The target was an RCK N-terminal domain-containing protein from Chloroflexota.

Target sequence: MRIWLIGAGTKGTEALRQLQKNADIEVIVSDPTPRPKAVEEGVIGQVDHVEVVTQANINTLARRIRPDLILIDTSQENRHLGRVSGGQALSEALFYEIAATSDYPCLLI

Starting binder sequence: DVVFLGSIKGYFFRVEWEYKDGILYVDVFARPKGEPKPRSARYVLPVDEDELVLAIIFFVADFIKELRQ

Structure prediction before any mutation:
Amino acid sequence: MRIWLIGAGTKGTEALRQLQKNADIEVIVSDPTPRPKAVEEGVIGQVDHVEVVTQANINTLARRIRPDLILIDTSQENRHLGRVSGGQALSEALFYEIAATSDYPCLLI
Amino acid sequence: DVVFLGSIKGYFFRVEWEYKDGILYVDVFARPKGEPKPRSARYVLPVDEDELVLAIIFFVADFIKELRQ
């Protein structure tokens, strides 16, 4: 099973720790920064893609990755997507729009 | 209790879960577009605390397979 993890922040790091226990799971990791929490804590050596995932590119990227399931880390506020400081409700709406745009199954974590 | 939201092709499904006394309880709910009744599934398994996300992901994958198009 191939999992595409979008965001390697708090929730994404915890998911990675658990997913790595199953050898039949391949995790592809994207984060807008090269050193997210999962890298800083040594859970992974590097992200697979340093990229901002948005509603505009998620399907193009997913066709290359071919995931069975997409995990979206909502605990790391992607301020680059919303550009709204302190706008948690707007940030949540952006995560919902990304998931709703995806042609591949998404789970917001 | 923790709630996750899932999405497949523009409709959402809800995942509620609880972990108590070594037992994971997962409920998944969806209302597929054009269907008169919601669909749901309940999963109850003993699981180690450090495998909760893994187990939930397998249950969600199974639920999606049952929804499948």

All structures and outcomes described here were computed predictions, not laboratory measurements.

The first mutant combined F4→L and A61→L. In the binder's first strand, F4 had rested against target L107 and I109, while A61, in the helix, had no stable partner. The modelled interface improved, and the mutant became the parent sequence. L4 kept only the contact with L107, but L61 reached target M1 and L69. The longer helix side chain plausibly covered unused hydrophobic surface, although neither swap was tested alone.

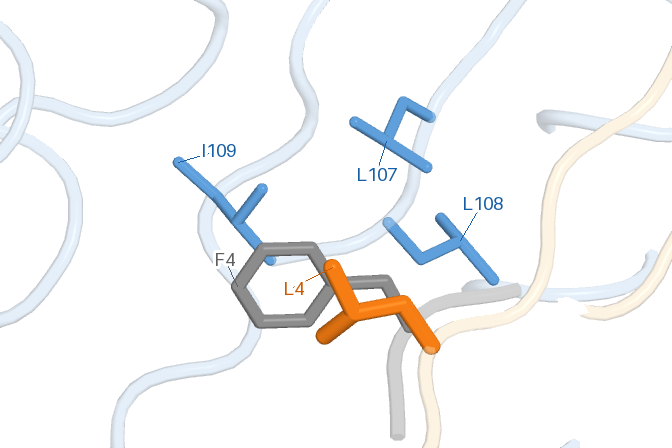
F4→L beside target L107, L108 and I109, with the old side chain in gray, the new one in orange and target residues in blue. Here and below, any dashes link polar atoms that lie close in one sampled model; the text counts only contacts that most of the models share.

L5→P and S7→T both altered the first strand. L5 had touched target Y96 and L108, and S7 target A99, and their backbones were hydrogen-bonded to target L108 and C106, respectively. Predicted affinity increased, and both swaps were carried forward. P5 preserved the leucine's contacts, including the backbone bond, which proline can accept through its carbonyl. T7 retained a hydrogen bond to the backbone of A99 and added packing against target Y96 and A100. Either a stiffer strand or threonine's extra methyl group may have helped.

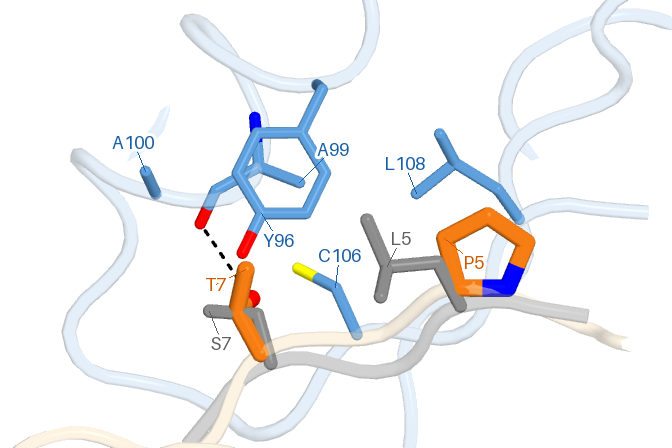
S7→T and L5→P with target Y96, A99, A100, C106 and L108.

The next mutant carried L4→M, V53→Y and V60→I. On the target, L4 had contacted L107, while the helix residues V53 and V60 had met A15 and Q18, and L69, respectively. It ranked worse than the parent sequence. M4 added target I109, Y53 added target E14 and I109, and I60 moved from L69 to L107. Broader contact was therefore no guarantee of a better result; leaving L69 may have been costly, but the three effects could not be separated.

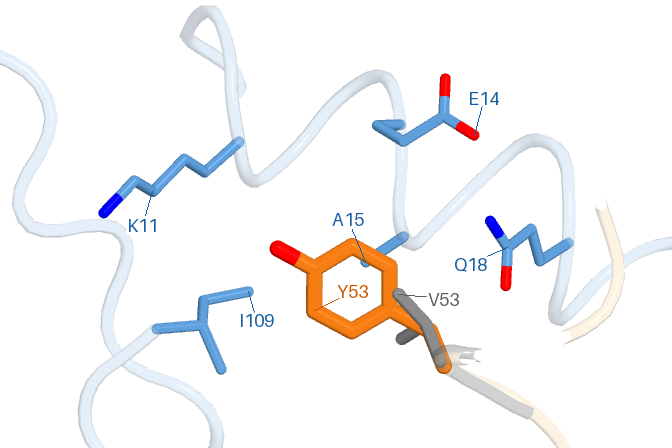
V53→Y among target K11, E14, A15, Q18 and I109.

P5→L was paired with V15→S. The proline had lain against target Y96 and L108, and V15, in the second strand, against target L107. The modelled interface deteriorated sharply. L5 kept the backbone bond to L108 but no longer packed against it, and S15 only grazed L107. Since leucine had been present at the start, the small polar serine beside a hydrophobic target residue was a reasonable suspect, though losing proline may also have mattered.

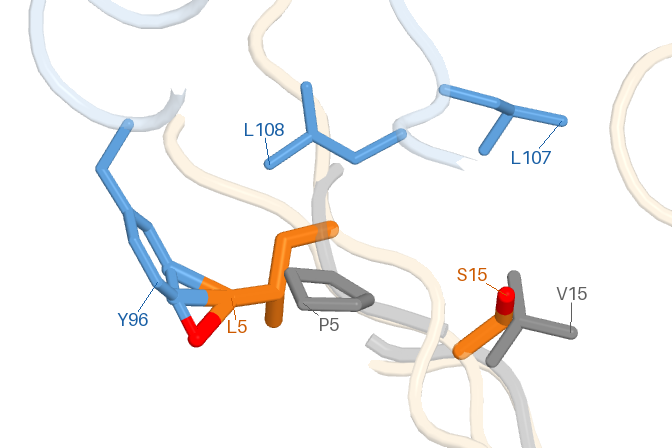
P5→L and V15→S near target Y96, L107 and L108.

T7→H and V15→Y introduced rings where T7 had fitted against target Y96, A99 and A100, and V15 against target L107. This mutant was predicted to bind far more weakly. H7 left Y96 and redirected its hydrogen bond from the backbone of A99 to that of target S102. Y15 stayed on L107 and bonded to the backbone of target L108, but binder L4 lost L107. The bulkier residues probably disturbed the packing around them.

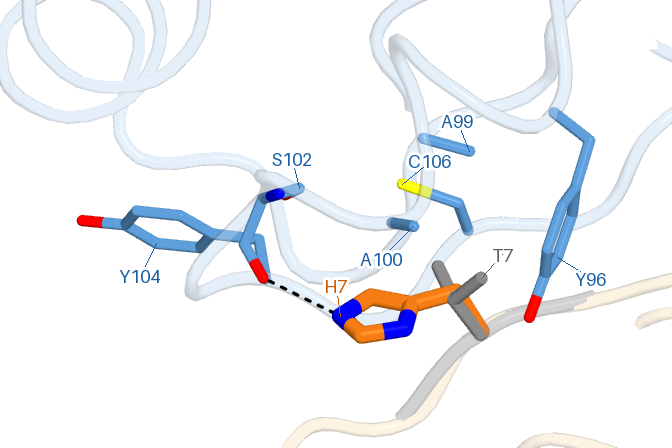
T7→H with target Y96, A99, A100, S102 and C106.

Another mutant combined T7→G, F13→M and V60→A. T7 had engaged target Y96, A99, A100 and C106, F13 in the second strand had brushed target C106 and L107, and V60 had touched target L69. It ranked far worse. G7 made only glancing contacts, M13 and A60 had no lasting ones, and the backbone bond between binder P5 and target L108 disappeared. A flexible glycine may have loosened the strand pairing, while alanine was presumably too short to reach L69.

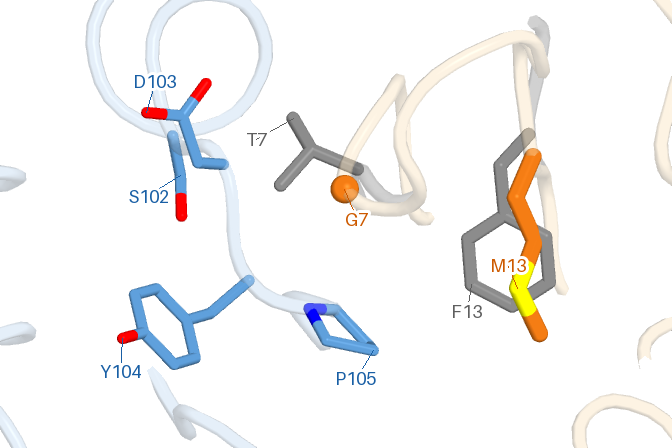
T7→G and F13→M near target S102, D103, Y104 and P105, with the old binder superimposed on the new pose.

I8→F and I57→V changed a loop residue that had skimmed target P105 and a helix residue seated on target L19 and L71. Predicted affinity decreased. F8 packed against P105, but its binder neighbour K9 lost a salt bridge to target D103. V57 touched target L69 and L71 but not L19. Either a displaced loop or thinner hydrophobic packing beneath the helix could account for the decline.

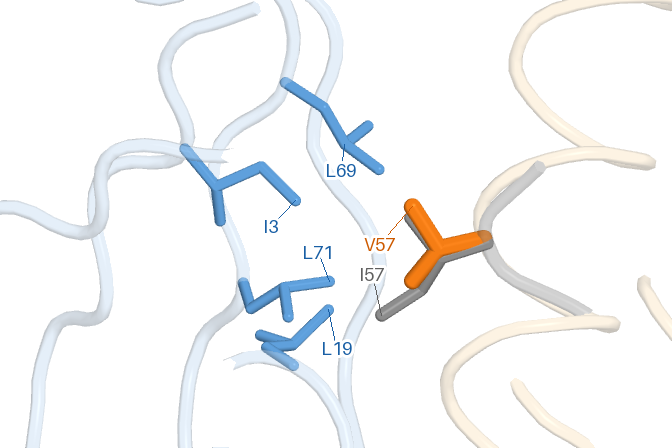
I57→V among target I3, L19, L69 and L71.

P38→E, L52→I and V53→Y were then made together. P38 lay in a loop without a steady target partner, L52 had made a backbone hydrogen bond to target Q18, and V53 had touched target A15 and Q18. The mutant was predicted to bind more tightly and became the parent sequence. E38 and I52 behaved like their predecessors, whereas Y53 extended to target E14 and I109, and binder L4 also gained I109. The tyrosine, spanning a target helix and strand, offered the most visible explanation. If so, its benefit had earlier been masked by L4→M or V60→I, although it was never tested alone.

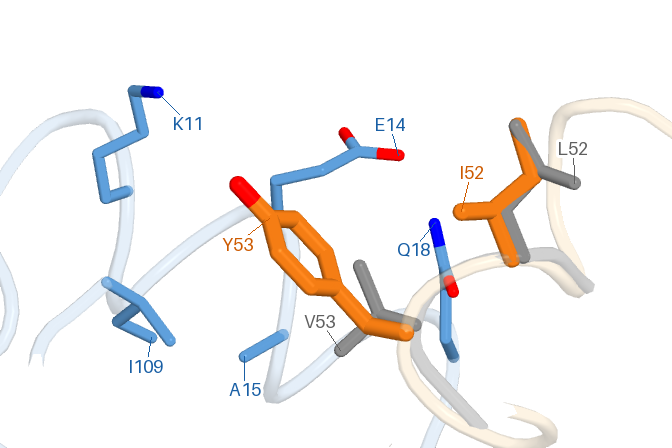
V53→Y and L52→I with target K11, E14, A15, Q18 and I109.

I8→Y and F12→R followed. I8 had only a marginal contact with target P105, and F12, in the second strand, had no consistent one. The modelled interface deteriorated markedly. Y8 settled on P105 and R12 hydrogen-bonded to target Y96, yet binder K9, V15 and L54 lost their interactions with target D103, L107 and L19, respectively. Both mutants with an aromatic residue at position 8 had thus lost the salt bridge, suggesting that a ring there distorted the loop.

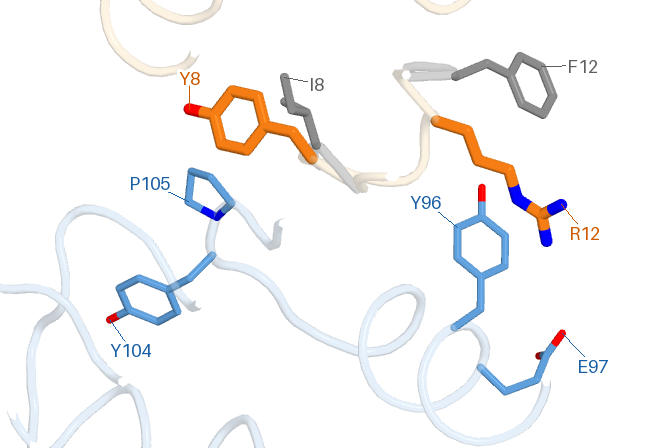
I8→Y and F12→R near target Y96, E97, Y104 and P105.

G6→A and D50→N replaced a first-strand glycine lying lightly against target Y96, C106 and L107, and a loop aspartate that formed a salt bridge with target K21. Predicted affinity decreased steeply. A6 packed against L107, and N50 made hydrogen bonds to target Q18 and K21, while binder L4 lost target I109. Neutral hydrogen bonds may have been a poor substitute for the charge pair, and even a methyl group may have crowded the strand.

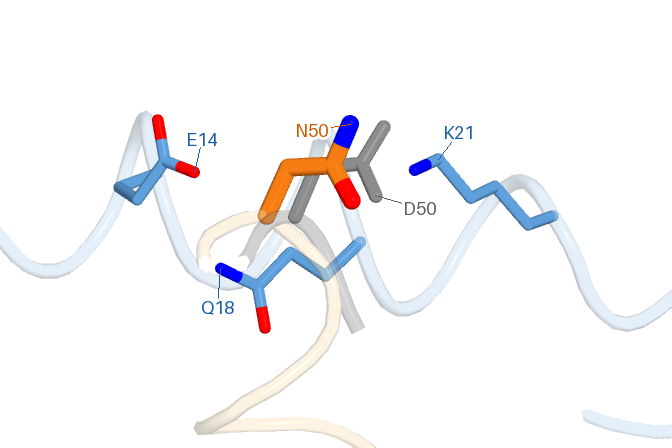
D50→N beside target E14, Q18 and K21.

L4→W was combined with I56→F. L4 had covered target L107 and I109, while I56, in the helix, had scarcely reached L107. The mutant ranked far worse. W4 touched target L107, L108 and I109, but F56 found no stable partner, and binder L54 and I57 lost their interactions with target Q18 and L69, respectively. Accommodating the large rings probably unsettled the helix.

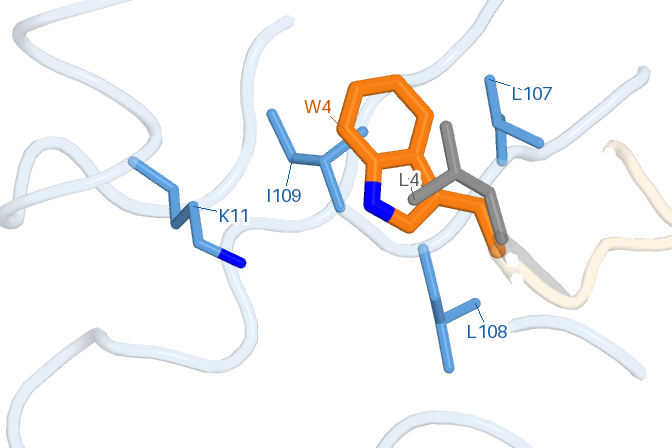
L4→W with target K11, L107, L108 and I109.

I52→T and R68→V altered opposite ends of the helix, where I52 had bonded through its backbone to target Q18 and R68 had grazed target P105. Binding was predicted to be much weaker. T52 kept the bond and V68 made no steady contact; elsewhere, binder T7, K9 and V60 lost interactions with target Y96, D103 and L69. The local contacts did not explain so large an effect, though both new residues are relatively poor helix formers.

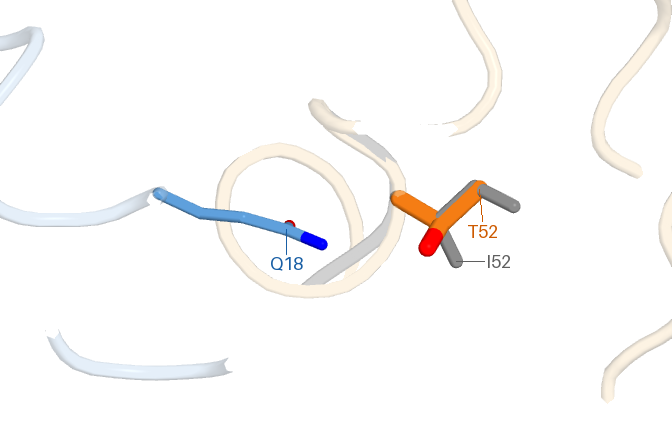
I52→T beside target Q18.

In the mutant with L4→R and R68→K, the swaps removed the leucine on target L107 and I109 and the arginine at the fringe of target P105. The modelled interface deteriorated severely. R4 retained I109 but lost L107 and brought its positive charge close to target K11, while K68 had no lasting contact. Charge repulsion and poorer hydrophobic packing at position 4 were the likeliest causes.

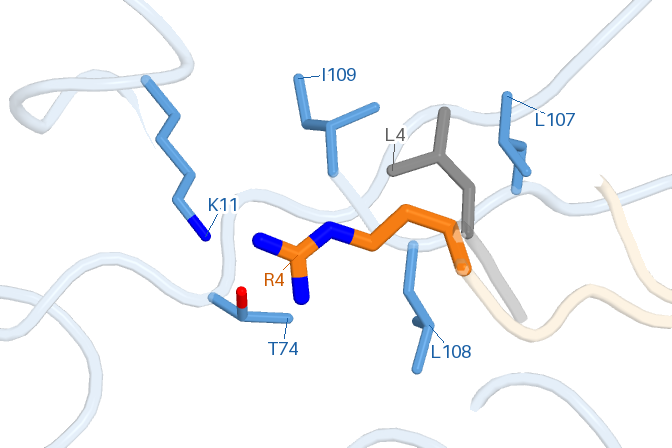
L4→R among target K11, T74, L107, L108 and I109.

T7→S was tried with V28→L. T7 had packed against target Y96, A99 and A100, whereas V28, in the third strand, had no regular target partner. Predicted affinity was essentially unchanged, and the parent sequence was retained. S7 gave up Y96 and A100 but kept the hydrogen bonds to target A99 and C106, and L28 gained no contact. Those bonds appeared to matter more than threonine's methyl group, hinting that proline had contributed to the earlier gain from L5→P and S7→T.

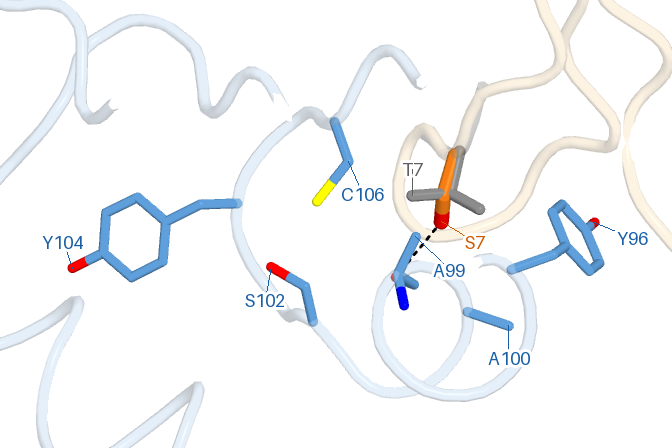
T7→S with target Y96, A99, A100 and C106.

I52→M and F58→S both lay in the helix. I52 had supplied a backbone bond to target Q18, and F58 had nestled against target M1, N22 and I25. This mutant ranked much worse. M52 kept the bond, but S58 lost the ring's contacts and the binder shifted, separating its P5 from target L108 and bringing its W17 against target L108 and I109. The phenylalanine seemed to have been an anchor that serine could not replace.

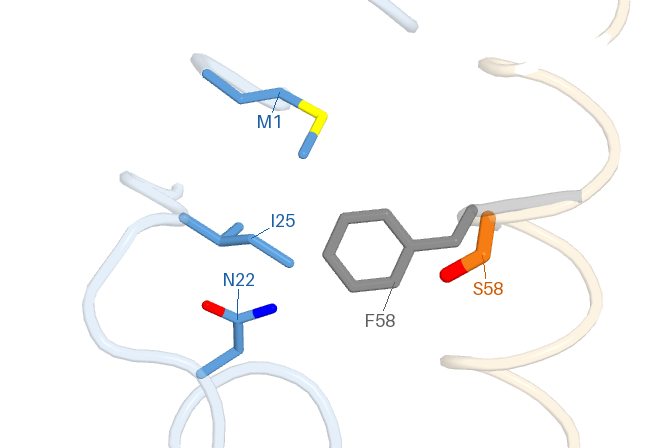
F58→S near target M1, N22 and I25.

G6→W and K9→N replaced the glycine close to target Y96, C106 and L107 and the loop lysine paired with target D103. Predicted affinity decreased greatly. W6 contacted target A99 and C106, N9 had no stable partner, and the binder moved, losing the packing of L4 and the backbone bond from P5 to target L108. There was probably no room for tryptophan in the original arrangement, and removing the salt bridge may have compounded the damage.

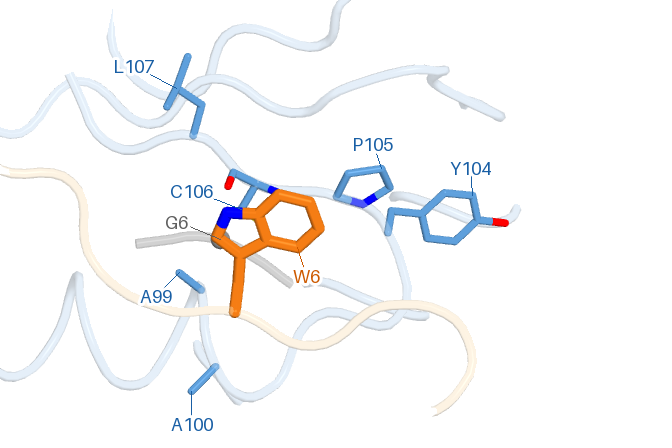
G6→W near target A99, A100, C106 and L107, with the old binder superimposed on the new pose.

L61→F and R68→Y placed aromatic residues in the helix, where L61 had touched target M1 and D68, and R68 had skimmed target P105. The mutant was predicted to bind more weakly. F61 had the same partners as leucine, and Y68 remained at the margin of P105. The rings thus found nothing new, but the contacts gave no clear reason for the decline.

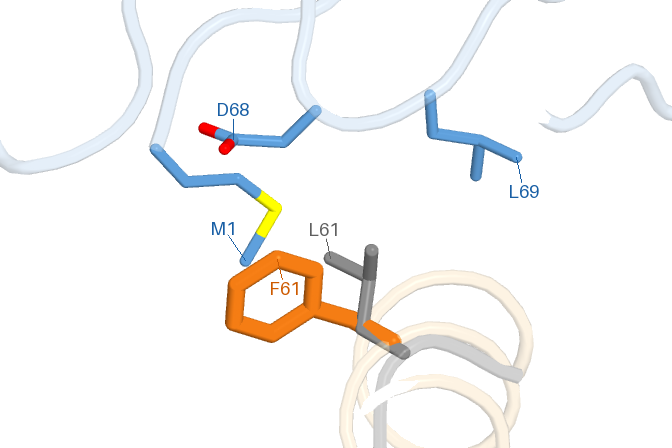
L61→F beside target M1, D68 and L69.

The best design overall was the parent sequence carrying F4→L, L5→P, S7→T, P38→E, L52→I, V53→Y and A61→L. It ranked far better than the starting binder, and its interface was predicted with confidence.

Final binder sequence: DVVLPGTIKGYFFRVEWEYKDGILYVDVFARPKGEPKERSARYVLPVDEDEIYLAIIFFVLDFIKELRQ

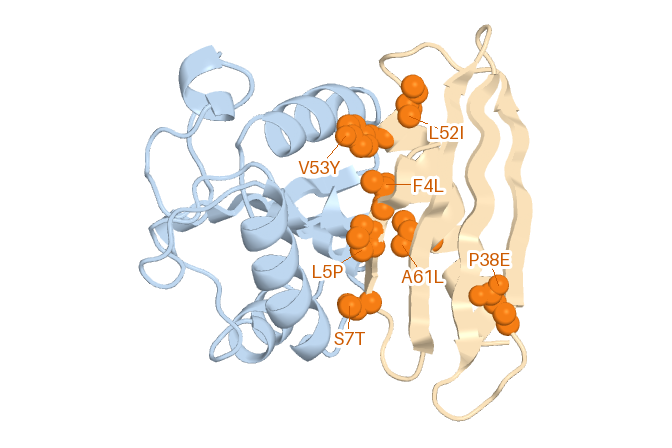
The whole final complex, with the target in pale blue, the binder in pale orange and side chains that differ from the start as orange spheres.

Taken together, the predictions favored a binder that paired one strand with target C106 and L108 and laid a helix across the adjoining hydrophobic surface, although the grouped swaps left individual preferences as inferences. Along the binder strand, they favored leucine at position 4 for target L107 and I109, proline at 5 for target Y96 and L108, glycine at 6, and a small hydroxyl side chain at 7 to bond with the backbone of target A99. A compact hydrophobic residue at 15 also covered L107, and binder K9 and D50 supplied charges complementary to target D103 and K21.

In the binder helix, the predictions favored tyrosine at 53, reaching from target E14, A15 and Q18 to I109, and phenylalanine at 58 against target M1, N22 and I25. Aliphatic residues at 54, 57, 60, 61 and 64 completed the packing over target L19, L69, L71, M1 and P105. The changes to avoid, on these predictions, were a positive charge or very large ring at 4, added bulk at 6 to 8, glycine at 7, serine at 15 or 58, shorter side chains at 57 or 60, and neutralizing either salt bridge. New contacts seldom paid when they came at the expense of the strand pairing or the seating of the helix.